User: How does a nanobody grip a surface where acidic side chains border exposed hydrophobic ones? My target is a DUF5615 domain-containing protein from Candidatus Curtissbacteria.

Target: MLVPKAISDEQVALISKKDKRILITKDEDFTEYSQDAIFGVIWLRIPQSDLKVLLSSFEKLLSAGESFSNKLVILKSNTWDILELGSWE

Starting nanobody: QVQLVESGGGLVRTGGSLRLSCAASGSNPRIPLAKWYRQAPGLQREWIATIFYNGVTVYASSVEGRFTGSRENEETVYLYLNNLEPEDTAVYYCEVRLKGDRGRYWGQGTQVTVSS

Co-folded model of the target and the binder:
């Protein structure tokens, strides 16, 4: 019986912070991390079945010239919200 | 010492509506982040909504369009449940962060029962 090893949420956050990489995820669990624990998050709220909308929305976000470090970006179809990570602390 | 109280649950018929509230009490608490969860007997807890400090609200696909989260003030958030179905029957929980406190706070839950 094979059981796949899962990287814990804490390990993913550590990698993001250590390597200064933005985490792109559908997972709600990463929306509560502070700037000390994660570098930045883009939280996808676009149906995965609509790849065209996903790609166009990403292109619009990237073209806007926003900095994503220390941010939680909630990416929706052709729009987004930006919040400061850990501002709830 | 801070306590969270969920309220507003009850028995409603299919198609009915309820308003749940989640209120923090204690030494001037403020809620910058609130999440709503629900749990039916024997099932895993399900995230259903997050309400951020600036009023931005995000929903699980299972409830989007039917449930609406809102912030009354810094101490109280609501979840409006509309077009309820029997599958929405569960204990509903509010989990919050409080300003200046790293802890997570949960209430005791409020039961929602939807009859056919």
């Amino acid at each position: 019986m094979l059981v796949p090893k899962a990287i814990s949420d804490e390990q993913v956050a550590l990698i993001s912070k250590k390597d200064k990489r933005i985490l792109i995820t559908k997972d709600e669990d990463f929306t509560e991390y502070s700037q000390d624990a994660i570098f930045g998050v883009i939280w996808l709220r676009i149906p995965q079945s609509d790849l065209k909308v996903l790609l166009s929305s990403f292109e619009k976000l990237l073209s806007a010239g926003e900095s994503f470090s220390n941010k939680l970006v909630i990416l929706k179809s052709n729009t987004w919200d930006i919040l400061e990570l850990g501002s709830w602390e | 010492q801070v306590q969270l109280v969920e309220s507003g649950g009850g028995l409603v018929r299919t198609g009915g509506s309820l308003r749940l509230s989640c209120a923090a009490s204690g030494s001037n608490p403020r809620i910058p982040l609130a999440k709503w969860y629900r749990q039916a007997p024997g099932l895993q807890r399900e995230w259903i909504a997050t309400i951020f400090y600036n009023g931005v609200t995000v929903y699980a696909s299972s409830v989007e369009g039917r449930f609406t989260g809102s912030r009354e003030n810094e101490e109280t958030v609501y979840l409006y449940l509309n077009n309820l179905e029997p599958e929405d029957t569960a204990v509903y929980y509010c989990e919050v962060r409080l300003k200046g406190d790293r802890g997570r706070y949960w209430g005791q839950g409020t039961q929602v029962t939807v009859s056919s």

Expert: It has to offset the cost of taking water from charged groups while covering nonpolar ones. The target presents helical Glu28, Asp29 and Glu32, a strand patch of Trp43, Leu72, Ile74 and Leu83, and a loop bearing Trp88. All structures and binding effects here are computed predictions, not measurements. Numbering is sequential along each chain, rather than by antibody convention.

User: Would Tyr53→Glu + Gly100→Ser outcompete the starting nanobody?

Expert: No, it is predicted to lose. In CDR2, Tyr53 rests against target Leu83 and Ser87, whereas glutamate finds no lasting partner, perhaps suiting this acidic surface poorly. CDR3 position 100 grazes target Glu89 either way. The start remains the incumbent, the design each mutant builds on until one beats it.

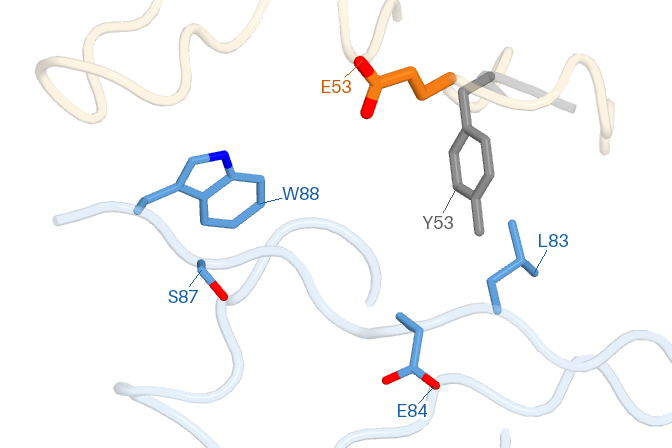
Tyr53→Glu near target Leu83 and Ser87, with the old side chain gray, the new orange and target residues blue. Each close-up shows one of several predicted models, with close polar atoms joined by dashes; some don't hold up in repeat predictions, and the text doesn't count them.

User: Would ordering Lys35→Asn + Phe52→Trp give me a better binder?

Expert: No, a far worse one is predicted. In the incumbent, CDR1 Lys35 forms salt bridges with target Glu28 and Glu32, and CDR2 Phe52 covers the hydrophobic patch. The mutant cannot be placed reliably, so its contacts offer no explanation.

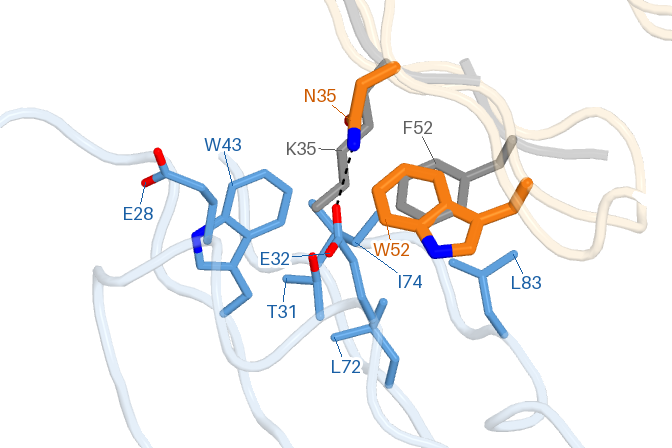
Lys35→Asn + Phe52→Trp with target Glu28, Glu32 and Trp43.

User: Is binding tighter, looser or the same with Tyr53→Asn + Arg97→Pro?

Expert: About the same, as modelled. Asn53 hydrogen-bonds to the target's Ser87 backbone and meets its Trp88, possibly compensating for the lost ring. In CDR3, Pro97 still touches target Glu32, without arginine's salt bridge.

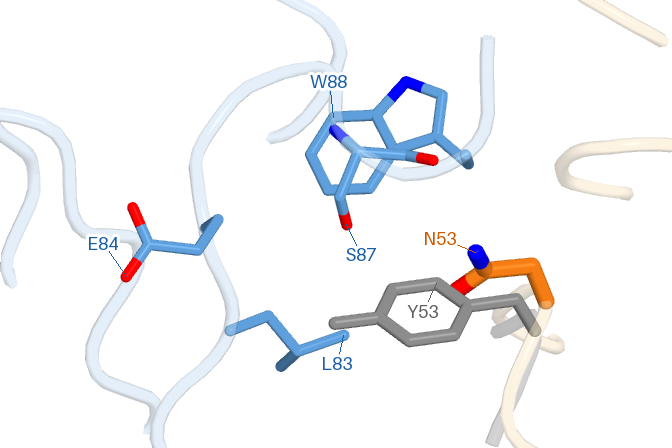
Tyr53→Asn near target Ser87 and Trp88.

User: Will Pro32→Thr + Gly100→Asn engage the target more strongly?

Expert: No, predicted strength is similar. In CDR1, Thr32 keeps proline's contact with target Trp88 and adds a hydrogen bond to its backbone, without evident benefit. Asn100, like glycine, only skims target Glu89.

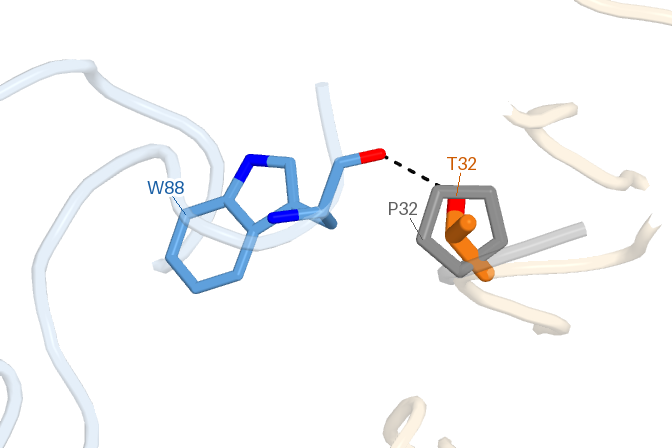
Pro32→Thr beside target Trp88.

User: With Tyr59→Phe + Leu98→Ile, does the binder hold on any differently?

Expert: Not really, in the prediction. CDR2 residue 59 bonds to target Arg45 through its own backbone, which phenylalanine preserves. CDR3 residue 98 loses only a glancing contact with target Trp88.

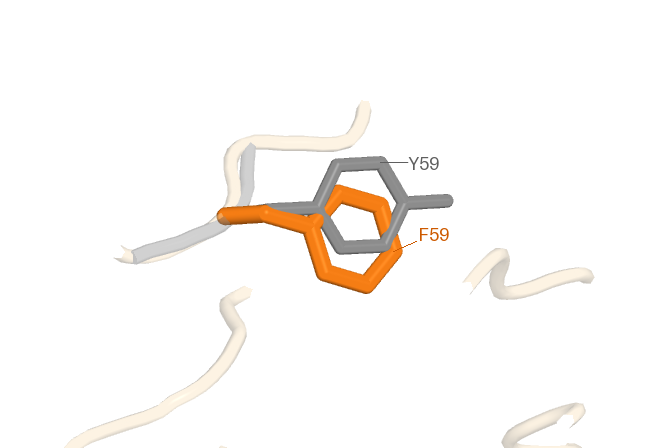
Tyr59→Phe, with no target residue near enough to draw.

User: Would Arg97→Gly + Arg104→Tyr outcompete the incumbent?

Expert: Plausibly not; they are modelled as evenly matched. These CDR3 arginines give up salt bridges to target Glu32, though Tyr104 hydrogen-bonds to it. The binder shifts and its Lys35 gains a bridge to target Asp29, which may compensate.

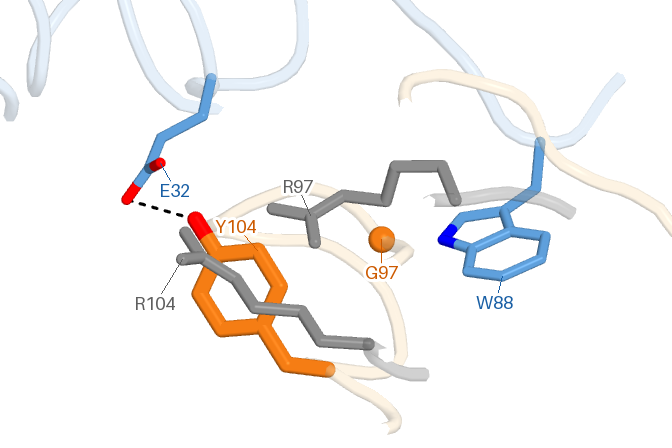
Arg97→Gly + Arg104→Tyr near target Glu32 and Trp88.

User: Would Tyr53→Ser + Lys99→Pro give me a better binder?

Expert: No, a worse one is expected. Ser53 touches target Trp88 instead of Leu83 and Ser87. In CDR3, proline loses Lys99's hydrogen bonds to the target backbone at Ser87 and Glu89. Either substitution could be responsible.

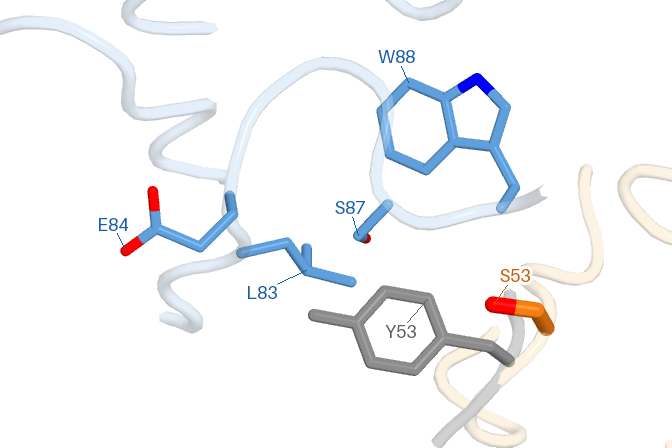
Tyr53→Ser near target Leu83, Ser87 and Trp88.

User: What is the verdict on Phe52→Met + Tyr53→His: tighter, looser or the same?

Expert: Much looser, by prediction. The neighbouring rings that cover target Leu83 are replaced together, but no dependable binding arrangement emerges to show what the new side chains do.

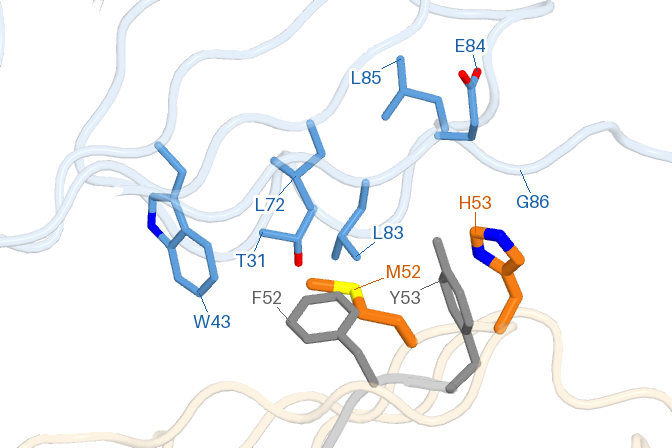
Phe52→Met + Tyr53→His with target Trp43, Leu72 and Leu83.

User: Will Phe52→Lys + Leu98→Gly let the binder engage more strongly?

Expert: No, about as strongly, as computed. The binder repositions, and Lys52 trades the hydrophobic patch for hydrogen bonds to the target backbone at Thr31, Tyr33 and Leu85. This suggests an alternative way to bind. Position 98 stays at the fringe of target Trp88.

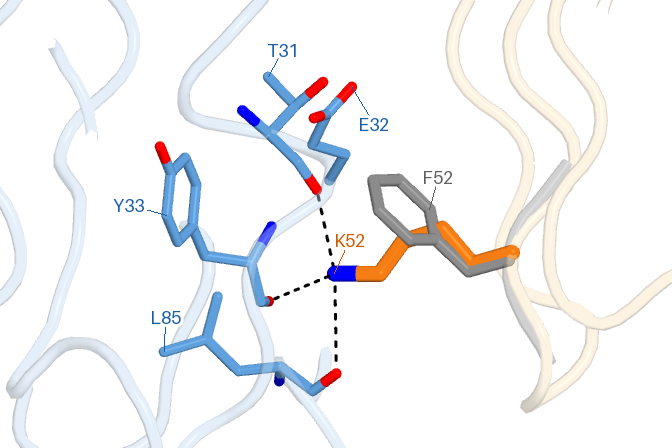
Phe52→Lys near target Thr31, Tyr33 and Leu85, with the old binder laid onto the new pose.

User: If we swap in Tyr53→Lys + Asn54→Arg, does the hold change?

Expert: Yes, the predicted hold weakens. Lys53 lies against target Trp88, leaving tyrosine's partners Leu83 and Ser87, while CDR2 residue 54 still hardly reaches that leucine. Neither new charge finds a salt bridge, so simply adding positive charge seems insufficient.

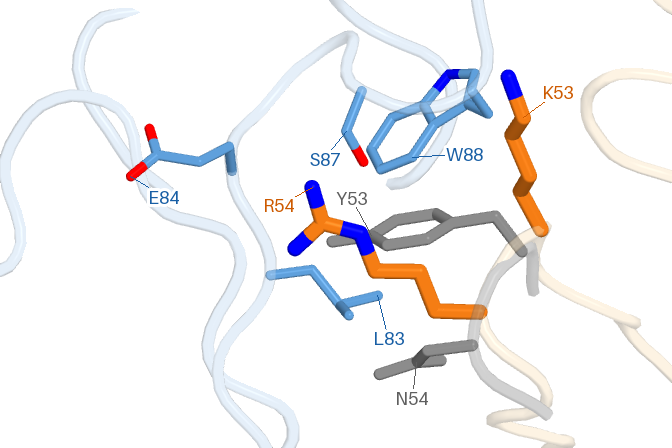
Tyr53→Lys + Asn54→Arg near target Leu83 and Trp88.

User: Would Thr50→Ser + Glu95→Asn outcompete the incumbent?

Expert: Yes, it is predicted to, and it becomes the new incumbent. CDR3 Glu95 sits close to target Glu32, so neutral asparagine plausibly relieves repulsion while making little contact itself. CDR2 Ser50 just brushes target Trp43, where threonine has no stable contact. Their contributions are not separated.

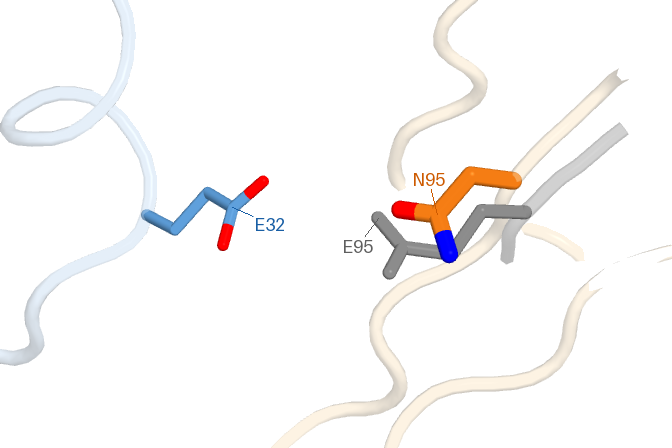
Glu95→Asn beside target Glu32.

User: Would ordering Lys35→His + Tyr59→Asp improve on that?

Expert: No, the modelled binder is far worse. His35 hydrogen-bonds to target Glu32 but lacks lysine's salt bridges to Glu28 and Glu32. Asp59 loses the backbone bond to target Arg45. Both losses may matter.

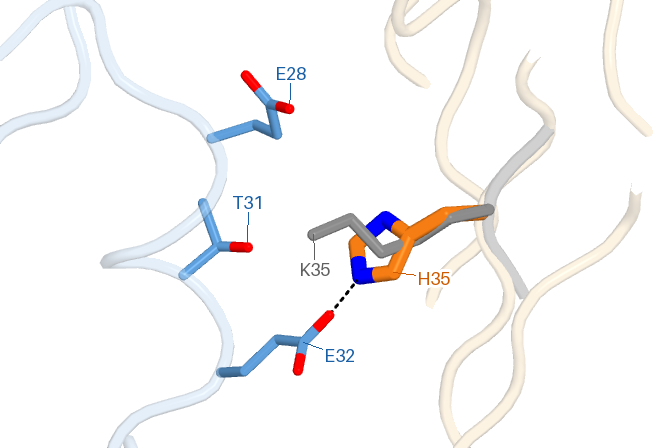
Lys35→His near target Glu28, Thr31 and Glu32.

User: Tighter, looser or the same with Ser50→Tyr + Arg97→Lys?

Expert: Looser, in the prediction. The bulkier Tyr50 reaches target Trp43 and hydrogen-bonds to Thr31 and Glu32, but Lys97 abandons arginine's Glu32 salt bridge for contact with target Trp88. That loss, or crowding at the helix, may outweigh the new bonds.

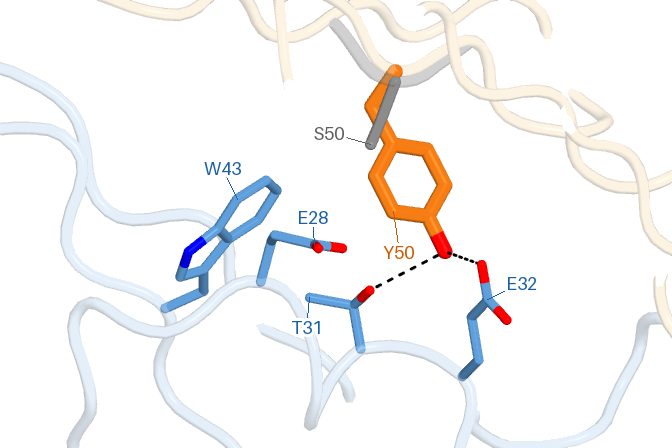
Ser50→Tyr near target Thr31, Glu32 and Trp43.

User: Will Lys35→Arg + Phe52→Ile engage the target more strongly?

Expert: No, far less strongly, as modelled. The binder shifts, with Arg35 bridging target Asp29 and Glu32 rather than Glu28 and Glu32. Ile52 leaves the hydrophobic patch for target Thr31. Conserving charge and hydrophobicity apparently does not conserve fit.

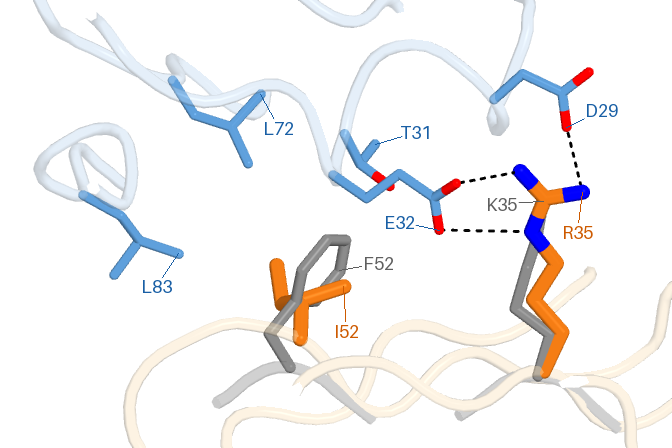
Lys35→Arg + Phe52→Ile near target Asp29, Thr31 and Glu32, with the old binder laid onto the new pose.

User: Does Arg30→Leu + Phe52→His hold on any differently?

Expert: Yes, it is expected to lose grip. Of phenylalanine's partners on the target, His52 retains only Leu83. CDR1 position 30 makes no sustained contact either way, so the smaller, more polar ring is the likelier cause.

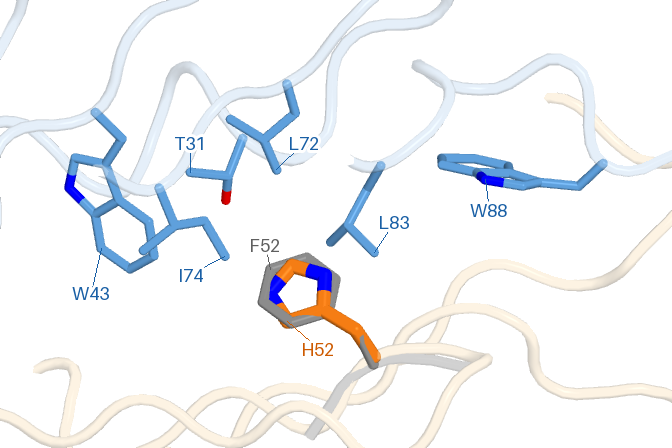
Phe52→His with target Trp43, Leu72, Ile74 and Leu83.

User: Would Phe52→Leu + Arg104→Gln outcompete the incumbent?

Expert: No, it is predicted to lose. Leu52 is nonpolar, yet it too reaches only target Leu83. Gln104 replaces the salt bridge to target Glu32 with a hydrogen bond to Asp29, so both packing and charge pairing may suffer.

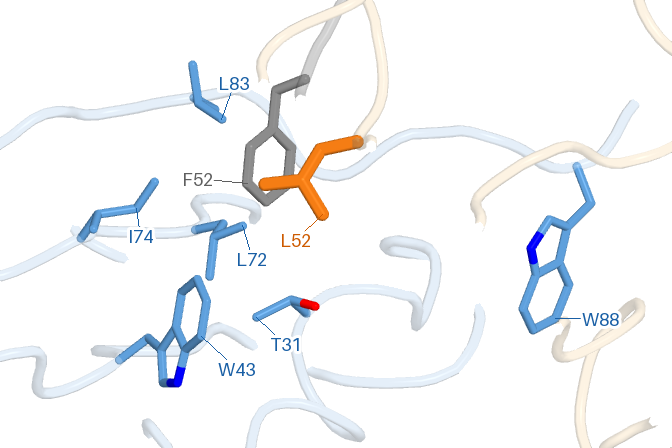
Phe52→Leu with target Trp43, Leu72, Ile74 and Leu83.

User: Would ordering Pro32→Met + Lys99→Pro give me a better binder?

Expert: Yes, a far better one is predicted, and it becomes the incumbent. Met32 and Pro99 touch target Trp88 and Glu89 respectively, as their predecessors do. Elsewhere, binder Tyr53 and Arg97 gain hydrogen bonds to the target backbone at Glu84 and Glu32, and binder Asn54 settles against target Leu83. Proline may stiffen CDR3 usefully, but it also appears in the losing mutant with Tyr53→Ser, so any benefit may depend on context.

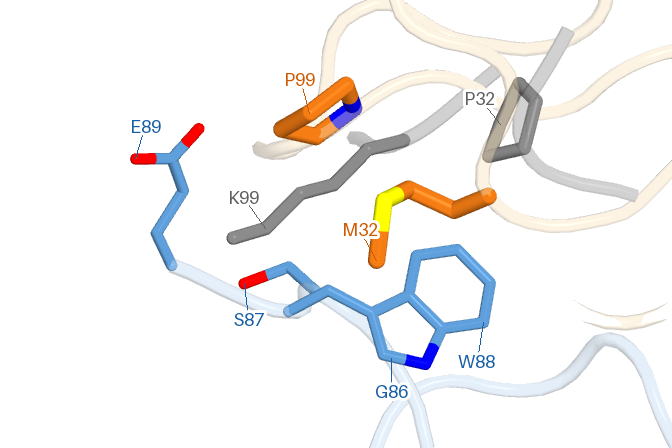
Pro32→Met + Lys99→Pro near target Ser87, Trp88 and Glu89.

User: What is the verdict on Asn95→Glu + Pro99→Lys?

Expert: Much looser binding is predicted. Glu95 again brings negative charge near target Glu32. Lys99 loses proline's contact with target Glu89, and binder Gly100 switches its backbone bond from target Ser87 to Trp88. Ser50 and Met32 remain, so at least one of Asn95 and Pro99 appears important.

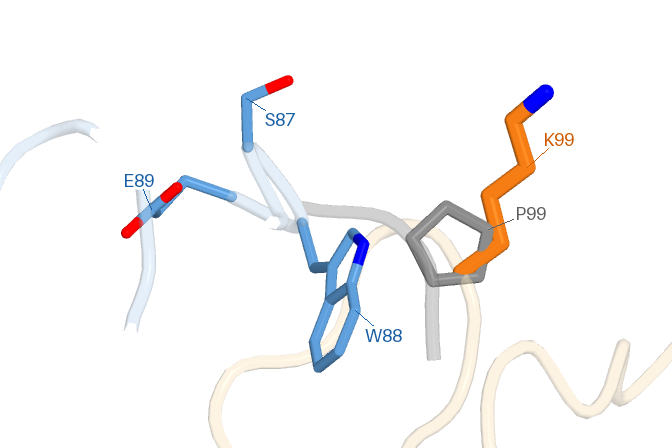
Pro99→Lys near target Ser87, Trp88 and Glu89.

User: Which design comes out best overall?

Expert: The incumbent, carrying Pro32→Met + Thr50→Ser + Glu95→Asn + Lys99→Pro. It is predicted to bind far better than the start, with a confidently modelled interface.

Final nanobody: QVQLVESGGGLVRTGGSLRLSCAASGSNPRIMLAKWYRQAPGLQREWIASIFYNGVTVYASSVEGRFTGSRENEETVYLYLNNLEPEDTAVYYCNVRLPGDRGRYWGQGTQVTVSS

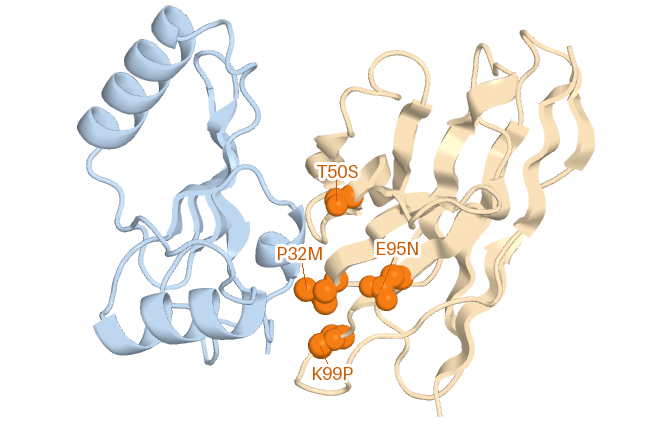
The final complex, with the target pale blue, the binder pale orange and side chains that differ from the start as orange spheres.

User: What does this target want from a binder?

Expert: At the target's acidic helix, the predictions favor binder Lys35 pairing with Glu28 and Glu32, beside a neutral Asn95. Binder Arg97 and Arg104 support this grip but look more replaceable.

Over the hydrophobic strands, they favor the binder's Phe52 ring, flanked by framework Trp47 and CDR2 Val58 and Tyr53, with a small residue at 50 and the backbone of an aromatic residue 59 bonding to target Arg45. Along the target's Trp88 loop, they favor binder Met32 with Pro99, and Gly100 pairing backbone to backbone.

Because substitutions come in pairs, individual preferences are inferences. The predictions argue against acidic residues at binder positions 53, 59 and 95, against replacing Lys35, even with arginine, and against replacing Phe52, whose loss is tolerated only in a lysine mutant that binds in a shifted pose.